# Changes to a minibinder against bacterioferritin

The target is bacterioferritin: MQGNKNVIDGLNTLLGYELAAMDQYFVHSQMYLDWGLHKLYERINHEFDDEKSHATKLIERMLFLGGKPDMETRVGYKVGNTVAEMLQSDLRVEYEVADKLRTVIAMCESEKDFVTRDMLMILLDDTEMDHAHWLEQQLGLIERLGLANYQQSQM

The starting minibinder is: DDLENLSYDDLMIELLDEMEERGVSPADISATFAAIFAESASGDEESNKHRKRRAIRLIRALQQ

A model of the two together, with the target as the first chain:
């Protein structure tokens, strides 16, 4: 299928964000594992798997539309030093992904690419209702319990 | 209320919720959880049983 160039460009922009999220979650999961924070390790490792699934959907759709995945344009990373910094950074990534998804969804609607729009709506729902919401809850617990108690709860 | 049927994680959240509903200060909440975790510092099942029993006693005391 020969797809719309703006749709393909949007999918590539999103792919860059999803690959960056994958890398960040993978690194953070290994840091939590090394620190003995096994509950955080398990949950963040699950987030890595979800981002991989999102990247898979983006690549599959892009290839169907005749586009080429871009591996050379990368979103930058910042590895935090504390659990709180790392969760805050993860939440910022999720907010950035959600904002970009909204932009590309609106463009797909304007271009009448309803199949791509519908697929991206599923990703947006996961990003907001699953990923970002959980991170907001964790940062809320840090505020309520204090960082040391929160970390103990995650062992 | 069947507090003994709650999972460990749910019980810790219940204690936190109960303390906040009663207006317990953030400093006192922090000290309470620190004491619960310090008594049984390992994450194993036996330590969690001790932490659960203490949390249940505290919730019941707060509800009186």
């Amino acid at each position: 299928m020969q797809g719309n160039k703006n749709v393909i460009d949007g999918l590539n922009t999103l792919l860059g964000y999803e690959l960056a999220a994958m890398d960040q979650y993978f690194v953070h999961s290994q840091m939590y594992l090394d620190w003995g924070l096994h509950k955080l390790y398990e949950r963040i490792n699950h987030e890595f798997d979800d981002e991989k699934s999102h990247a898979t959907k983006l690549i599959e759709r892009m290839l169907f539309l005749g586009g080429k995945p871009d591996m050379e344009t990368r979103v930058g990373y910042k590895v935090g030093n504390t659990v709180a910094e790392m969760l805050q950074s993860d939440l910022r990534v999720e907010y950035e992904v959600a904002d970009k998804l909204r932009t590309v969804i609106a463009m797909c609607e304007s271009e009448k690419d309803f199949v791509t729009r519908d697929m991206l709506m599923i990703l947006l729902d996961d990003t907001e209702m699953d990923h970002a919401h959980w991170l907001e809850q964790q940062l809320g617990l840090i505020e309520r319990l204090g960082l040391a108690n929160y970390q103990q709860s995650q062992m | 209320d069947d507090l003994e049927n709650l999972s460990y994680d749910d019980l810790m959240i219940e204690l936190l919720d109960e303390m906040e509903e009663r207006g317990v200060s953030p400093a006192d909440i922090s000290a309470t959880f620190a004491a619960i975790f310090a008594e049984s510092a390992s994450g194993d099942e036996e330590s969690n049983k001790h932490r659960k029993r203490r949390a249940i006693r505290l919730i019941r005391a707060l509800q009186q």

All structures and outcomes here are computed, so every statement about binding is a prediction and none is a measurement.

## The edges of the interface

The first candidate has glutamate in place of the binder's Asp10, and it is predicted to bind about as tightly as the starting design. Neither side chain keeps a steady contact with the target, and the charge is unchanged. The starting design remains the reference, the best design so far, on which each candidate is built.

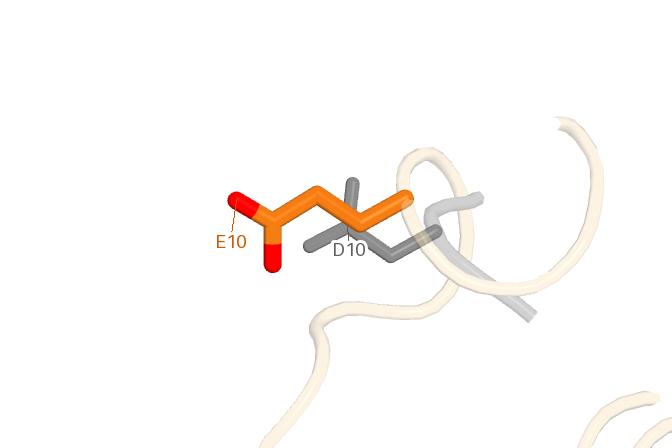
Glutamate in place of Asp10, with no target residue near enough to draw; close-ups show the old side chain in gray, the new in orange and target residues in blue. These views use one predicted model apiece and draw its polar contacts as dashes; the discussion ignores those that don't recur across predictions.

With leucine in place of Ala34, in the second helix, the binder underperforms badly in silico. The backbone of Ala34 hydrogen-bonds to the target's Asn149, whereas the leucine version cannot be placed on the target with confidence. Leucine has the same backbone groups, so the likely trouble is its bulk where the two chains come close.

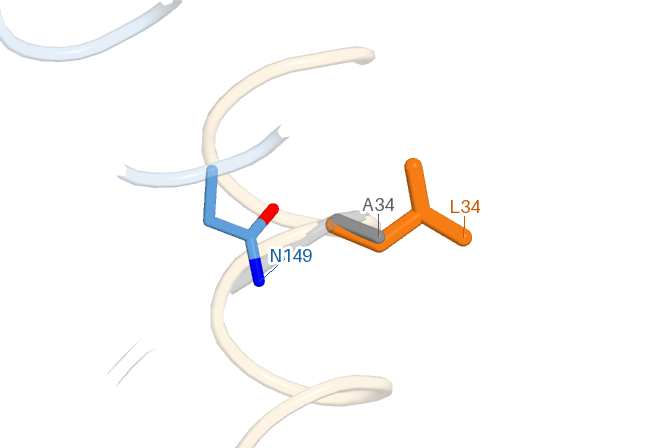
Leucine in place of Ala34, overlaid on the reference pose beside the target's Asn149.

Lysine in place of Arg51, in the third helix, leaves predicted binding essentially unchanged. The arginine only grazes the target's Gln152, and the lysine finds no lasting partner. There seems little to lose in this pose, and the reference keeps its arginine.

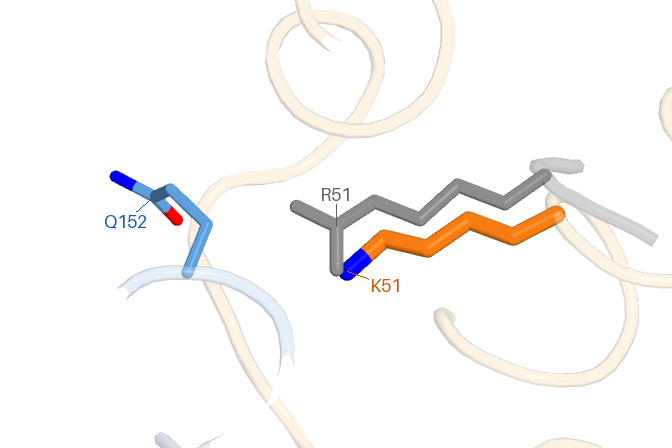
Lysine in place of Arg51, near the target's Gln152.

## The first helix against Arg144

A candidate with aspartate in place of Glu20 is predicted to bind more weakly. Both acids form a salt bridge with the target's Arg144, so a lost contact is not the explanation. Aspartate is one methylene shorter and may reach the arginine with poorer geometry.

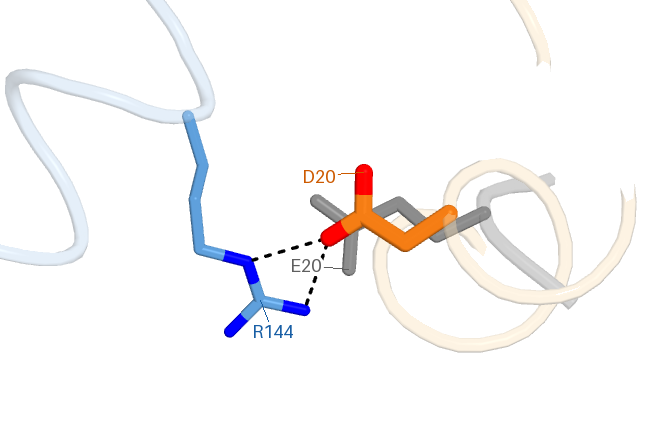
Aspartate in place of Glu20, with the target's Arg144.

Putting lysine in place of Glu20 makes predicted binding much weaker, and no reliable pose emerges. The change removes the salt bridge and sets a positive charge where the binder faces the target's Arg144, probably turning attraction into repulsion.

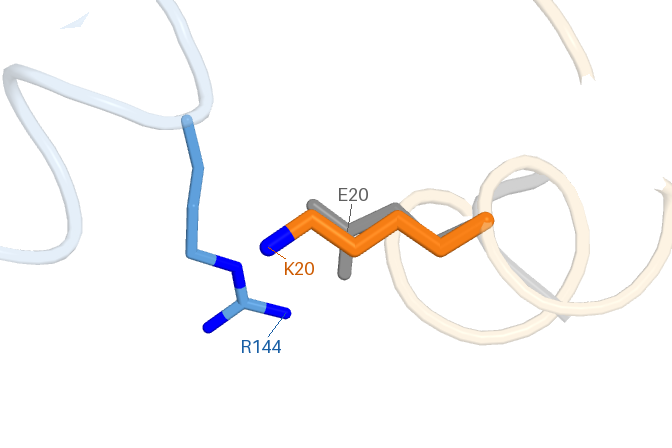
Lysine in place of Glu20, superimposed on the reference pose with the target's Arg144.

One turn back along the helix, glutamate in place of Leu16 underperforms by a wide margin in silico. The leucine lies against the target's Arg144 and Leu145, while the glutamate candidate has no convincing docked position. An acid might seem a good neighbor for arginine, but this site appears to need a nonpolar group against the leucine and the arginine's aliphatic stem. The reference is still the starting design.

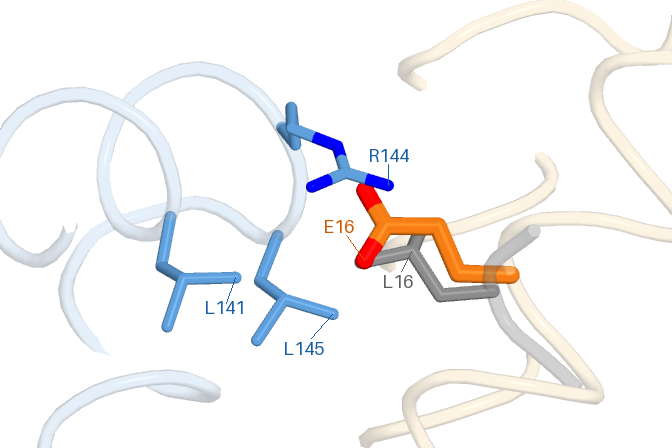
Glutamate in place of Leu16, laid onto the reference pose among the target's Leu141, Arg144 and Leu145.

## Around Asn149 and Ser153

Tyrosine in place of Phe33 performs on a par with the reference in silico. Either ring rests on the target's Leu145 and Asn149, so the added hydroxyl appears tolerated without being useful. The binder's Ser30 picks up a further hydrogen bond to Asn149, with no evident benefit, and the change is not kept.

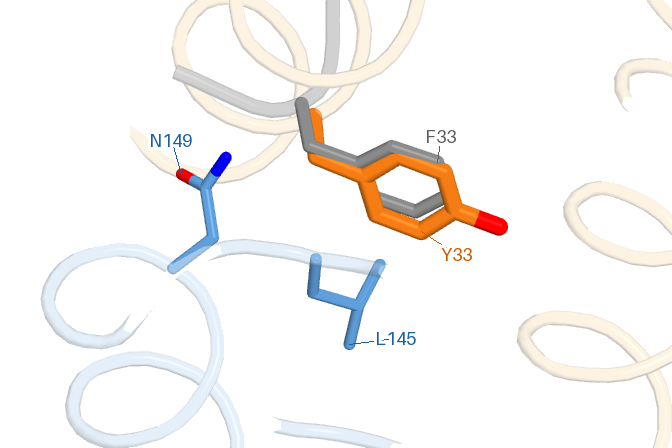
Tyrosine in place of Phe33, against the target's Leu145 and Asn149.

The candidate with leucine in place of Met12 is predicted to bind more tightly and becomes the reference. Methionine makes no steady contact, whereas leucine just brushes the target's Ser153. The extra bond from the binder's Ser30 to Asn149 appears again, but it brought no gain alongside Tyr33. The contacts explain little here; perhaps the branched, less flexible leucine helps settle the first helix.

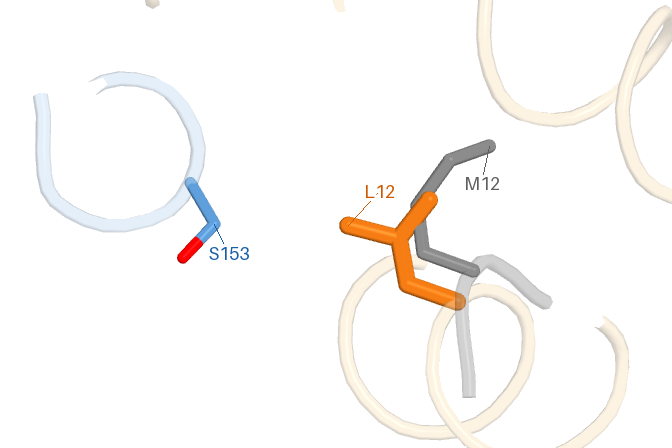
Leucine in place of Met12, near the target's Ser153.

## Acids along the first helix

With proline in place of Glu20, predicted binding is weaker than for the Leu12 reference. The salt bridge to the target's Arg144 disappears and the binder shifts. Its Tyr8 comes to rest on the target's Lys39, and its Asp9 leaves that lysine to hydrogen-bond with Gln138 and lie against Leu141. The binder's Phe33 and Ala34 both lose hold of Asn149. Proline carries no charge and tends to disturb helices, and either could contribute.

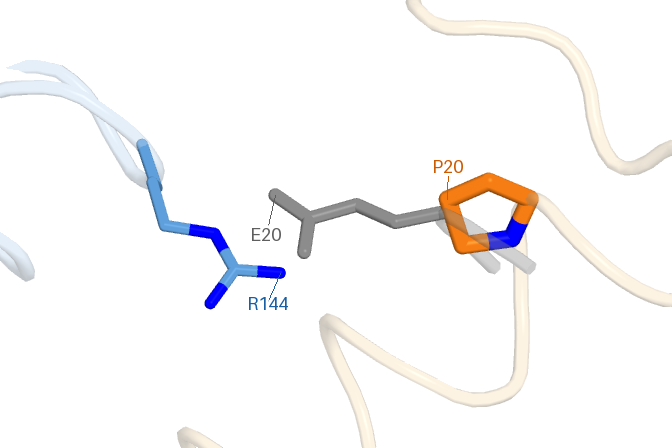
Proline in place of Glu20, with the target's Arg144.

Glutamate in place of Asp9 is predicted to bind far more weakly. In the reference, Asp9 forms a salt bridge with the target's Lys39; with glutamate, the model gives no trustworthy pose. Since the charge is the same, the extra length is the likely problem. Neither of these changes is carried forward.

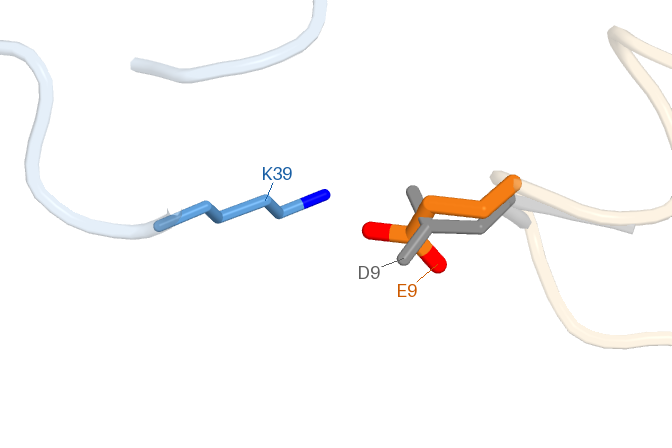
Glutamate in place of Asp9, overlaid on the reference pose with the target's Lys39.

## The second helix against Leu145 and Asn149

A binder with tryptophan in place of Phe33 outperforms the reference in silico and takes over that role, keeping Leu12. The indole retains the phenyl ring's contacts with the target's Leu145 and Asn149, extends to Ser153, and hydrogen-bonds to the backbone of Asn149. A broader ring with its own NH donor plausibly suits this partly polar surface.

The pose also moves. The binder's Tyr8 now leans on the target's Lys39 and hydrogen-bonds to the backbone of Ser153, while Asp9 trades its salt bridge with Lys39 for a hydrogen bond to the target's Trp134. The backbones of Ser30 and Ala34 give up their bonds to Asn149. Some of the gain may therefore come from how the whole binder sits.

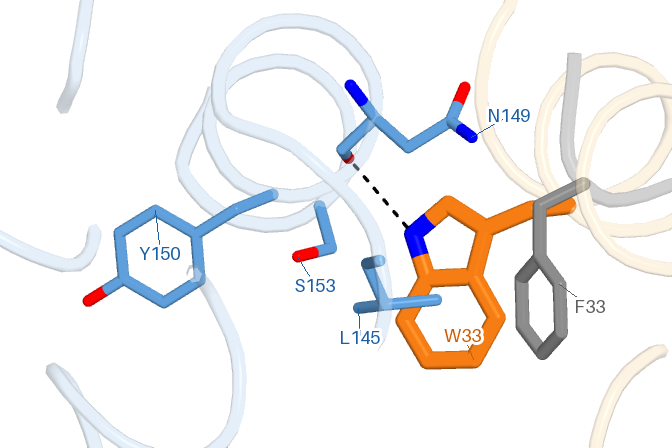
Tryptophan in place of Phe33, among the target's Leu145, Asn149, Tyr150 and Ser153.

## Near Lys39, Trp134 and the target's C-terminus

Leucine in place of Asp9 falls far short of the Trp33 reference in silico, and its position on the target is uncertain. Aspartate both lies against the target's Trp134 and hydrogen-bonds to it. Leucine could offer the packing but has no side-chain acceptor. Taken with the glutamate result, this suggests that the site needs a group that is both short and polar.

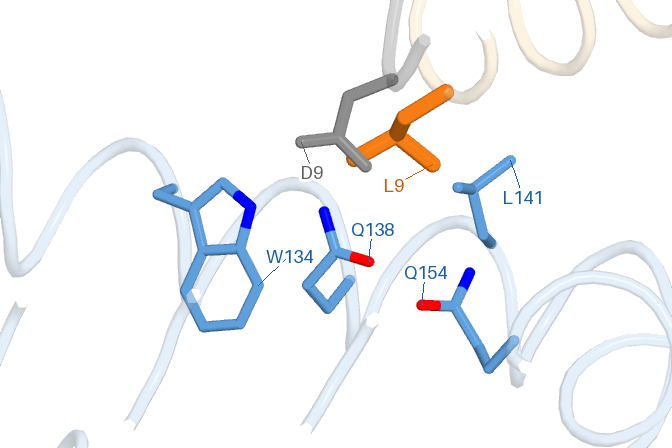
Leucine in place of Asp9, laid onto the reference pose near the target's Trp134, Gln138, Leu141 and Gln154.

Next door, leucine in place of Tyr8 is predicted to bind much more weakly. Tyrosine spans the target's Lys39 and the backbone of Ser153, but leucine holds on to neither. The binder shifts: Asp9 returns from Trp134 to Lys39, Leu12 loses its packing on the target's Ser153, and Ile13 comes away from the target's Gln137. The tyrosine seems to hold this end of the helix in position.

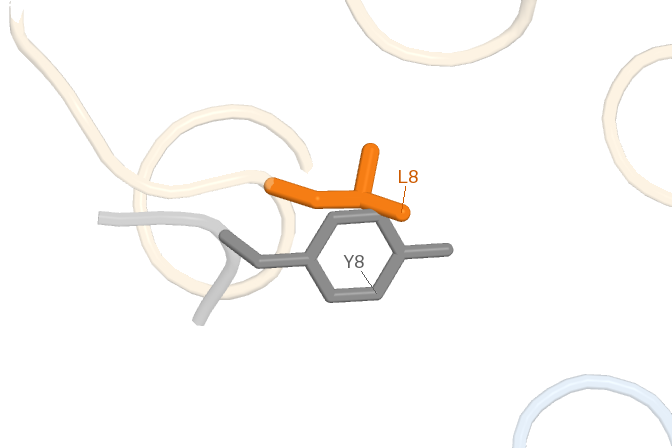
Leucine in place of Tyr8, with the reference binder laid onto the new pose and no target residue close enough to draw.

The candidate with tyrosine in place of Arg51 underperforms heavily in silico. In the current reference, Arg51 has gone beyond its early glancing contact and hydrogen-bonds to the backbone of the target's Met155. Tyrosine loses that bond and only skims Lys39. The binder's Asn48 gains a hydrogen bond to that lysine, but Leu12 no longer packs on Ser153. A long, positive side chain may suit the end of the target chain better than a rigid ring, which would also fit lysine being tolerated in the earlier pose.

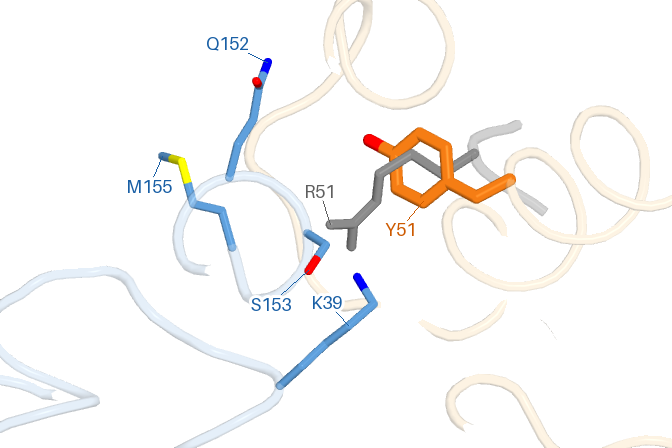
Tyrosine in place of Arg51, with the target's Lys39, Gln152, Ser153 and Met155.

Histidine in place of Tyr8 weakens predicted binding, though less than leucine does. Like tyrosine, it lies on the target's Lys39 and hydrogen-bonds to the backbone of Ser153, but the binder's Arg51 loses its bond to Met155. A polar ring seems to do much of the job, although the smaller one may seat the binder slightly differently. The reference keeps Tyr8, Asp9 and Arg51.

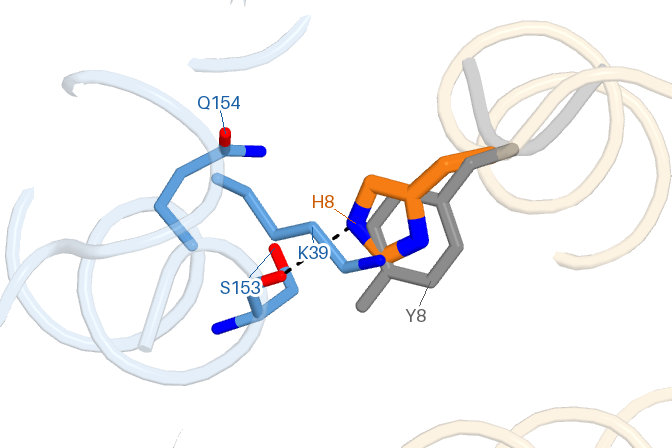
Histidine in place of Tyr8, with the target's Lys39, Ser153 and Gln154.

## The patch around Arg144 and Leu145

With glutamate in place of Asp17, the binder is predicted to bind more weakly. Aspartate forms a salt bridge with the target's Arg144, whereas glutamate makes only marginal contact with it. Position 20 favors the longer acid and position 17 the shorter, presumably because each approaches the same arginine from a different distance.

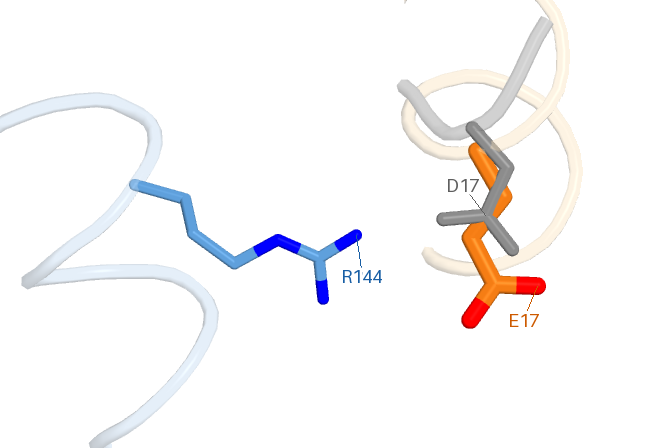
Glutamate in place of Asp17, with the target's Arg144.

Arginine in place of Trp33 brings a steep drop in predicted binding and leaves no dependable pose. Arginine can donate hydrogen bonds, but it lacks the aromatic face that tryptophan presents to the target's Leu145, Asn149 and Ser153. Burying a charge there is probably costly, especially near the target's Arg144.

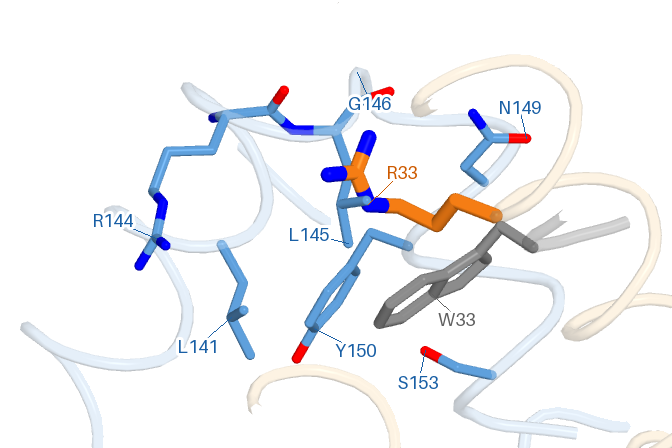
Arginine in place of Trp33, superimposed on the reference pose with target residues including Arg144, Leu145, Asn149 and Ser153.

A candidate with alanine in place of Leu16 is predicted to bind far more weakly, and it cannot be docked with confidence. A methyl group probably covers too little of the target's Arg144 and Leu145. Since glutamate also fares poorly here, the position seems to need both bulk and hydrophobicity. The reference stands.

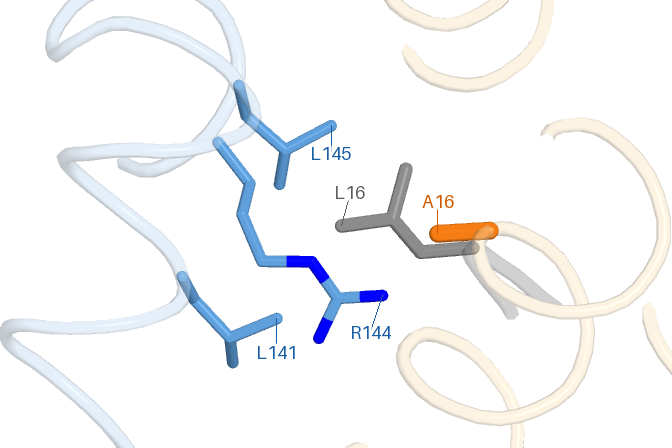
Alanine in place of Leu16, overlaid on the reference pose among the target's Leu141, Arg144 and Leu145.

## The end of the third helix

Arginine in place of Gln63 outperforms the reference in silico, and the change is kept. Neither residue has a steady contact with the target, although elsewhere the backbone of the binder's Ser30 regains its hydrogen bond to Asn149. The contacts offer no direct explanation, and any effect through helix stability or overall charge is conjecture.

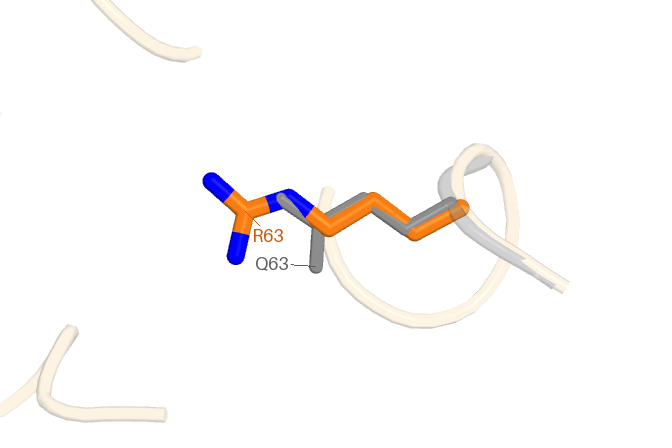
Arginine in place of Gln63, with no target residue within drawing range.

## The whole interface

That candidate is the best of the run, combining Leu12, Trp33 and Arg63. It is predicted to bind far more tightly than the starting design, and its interface is modelled with confidence.

Its sequence is: DDLENLSYDDLLIELLDEMEERGVSPADISATWAAIFAESASGDEESNKHRKRRAIRLIRALRQ

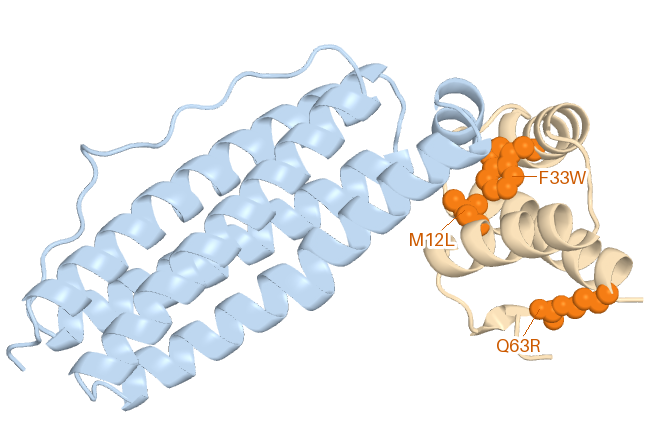
The final complex, with the target in pale blue, the binder in pale orange and the side chains that differ from the start as orange spheres.

The predictions favor a nonpolar center on the target's Leu141, Leu145 and the stem of Arg144, covered by the binder's Leu12, Ile13, Leu16 and Trp33. Position 16 needs a sizeable hydrophobic side chain, and position 12 does better with leucine than methionine. Position 33 needs an aromatic ring, ideally tryptophan, which also bonds to the backbone of Asn149. The binder's Ser30, Phe37, Ala38 and Ala41 extend the contact along the target from Asn149 to Met155, though none is varied here.

Around that center, the models favor polar side chains of particular lengths: Asp17 and Glu20 for the target's Arg144, and Asp9 for its Trp134. They also favor Tyr8 between the target's Lys39 and Ser153, and Arg51 reaching the backbone of Met155. The changes to avoid, on these predictions, are charges at 16 or 33, a small residue at 16, lysine or proline at 20, bulk at 34, leucine at 8 or 9, and tyrosine at 51. Even exchanging aspartate and glutamate, neutral at position 10, lowers predicted binding at 9, 17 and 20, where the acid has a partner on the target.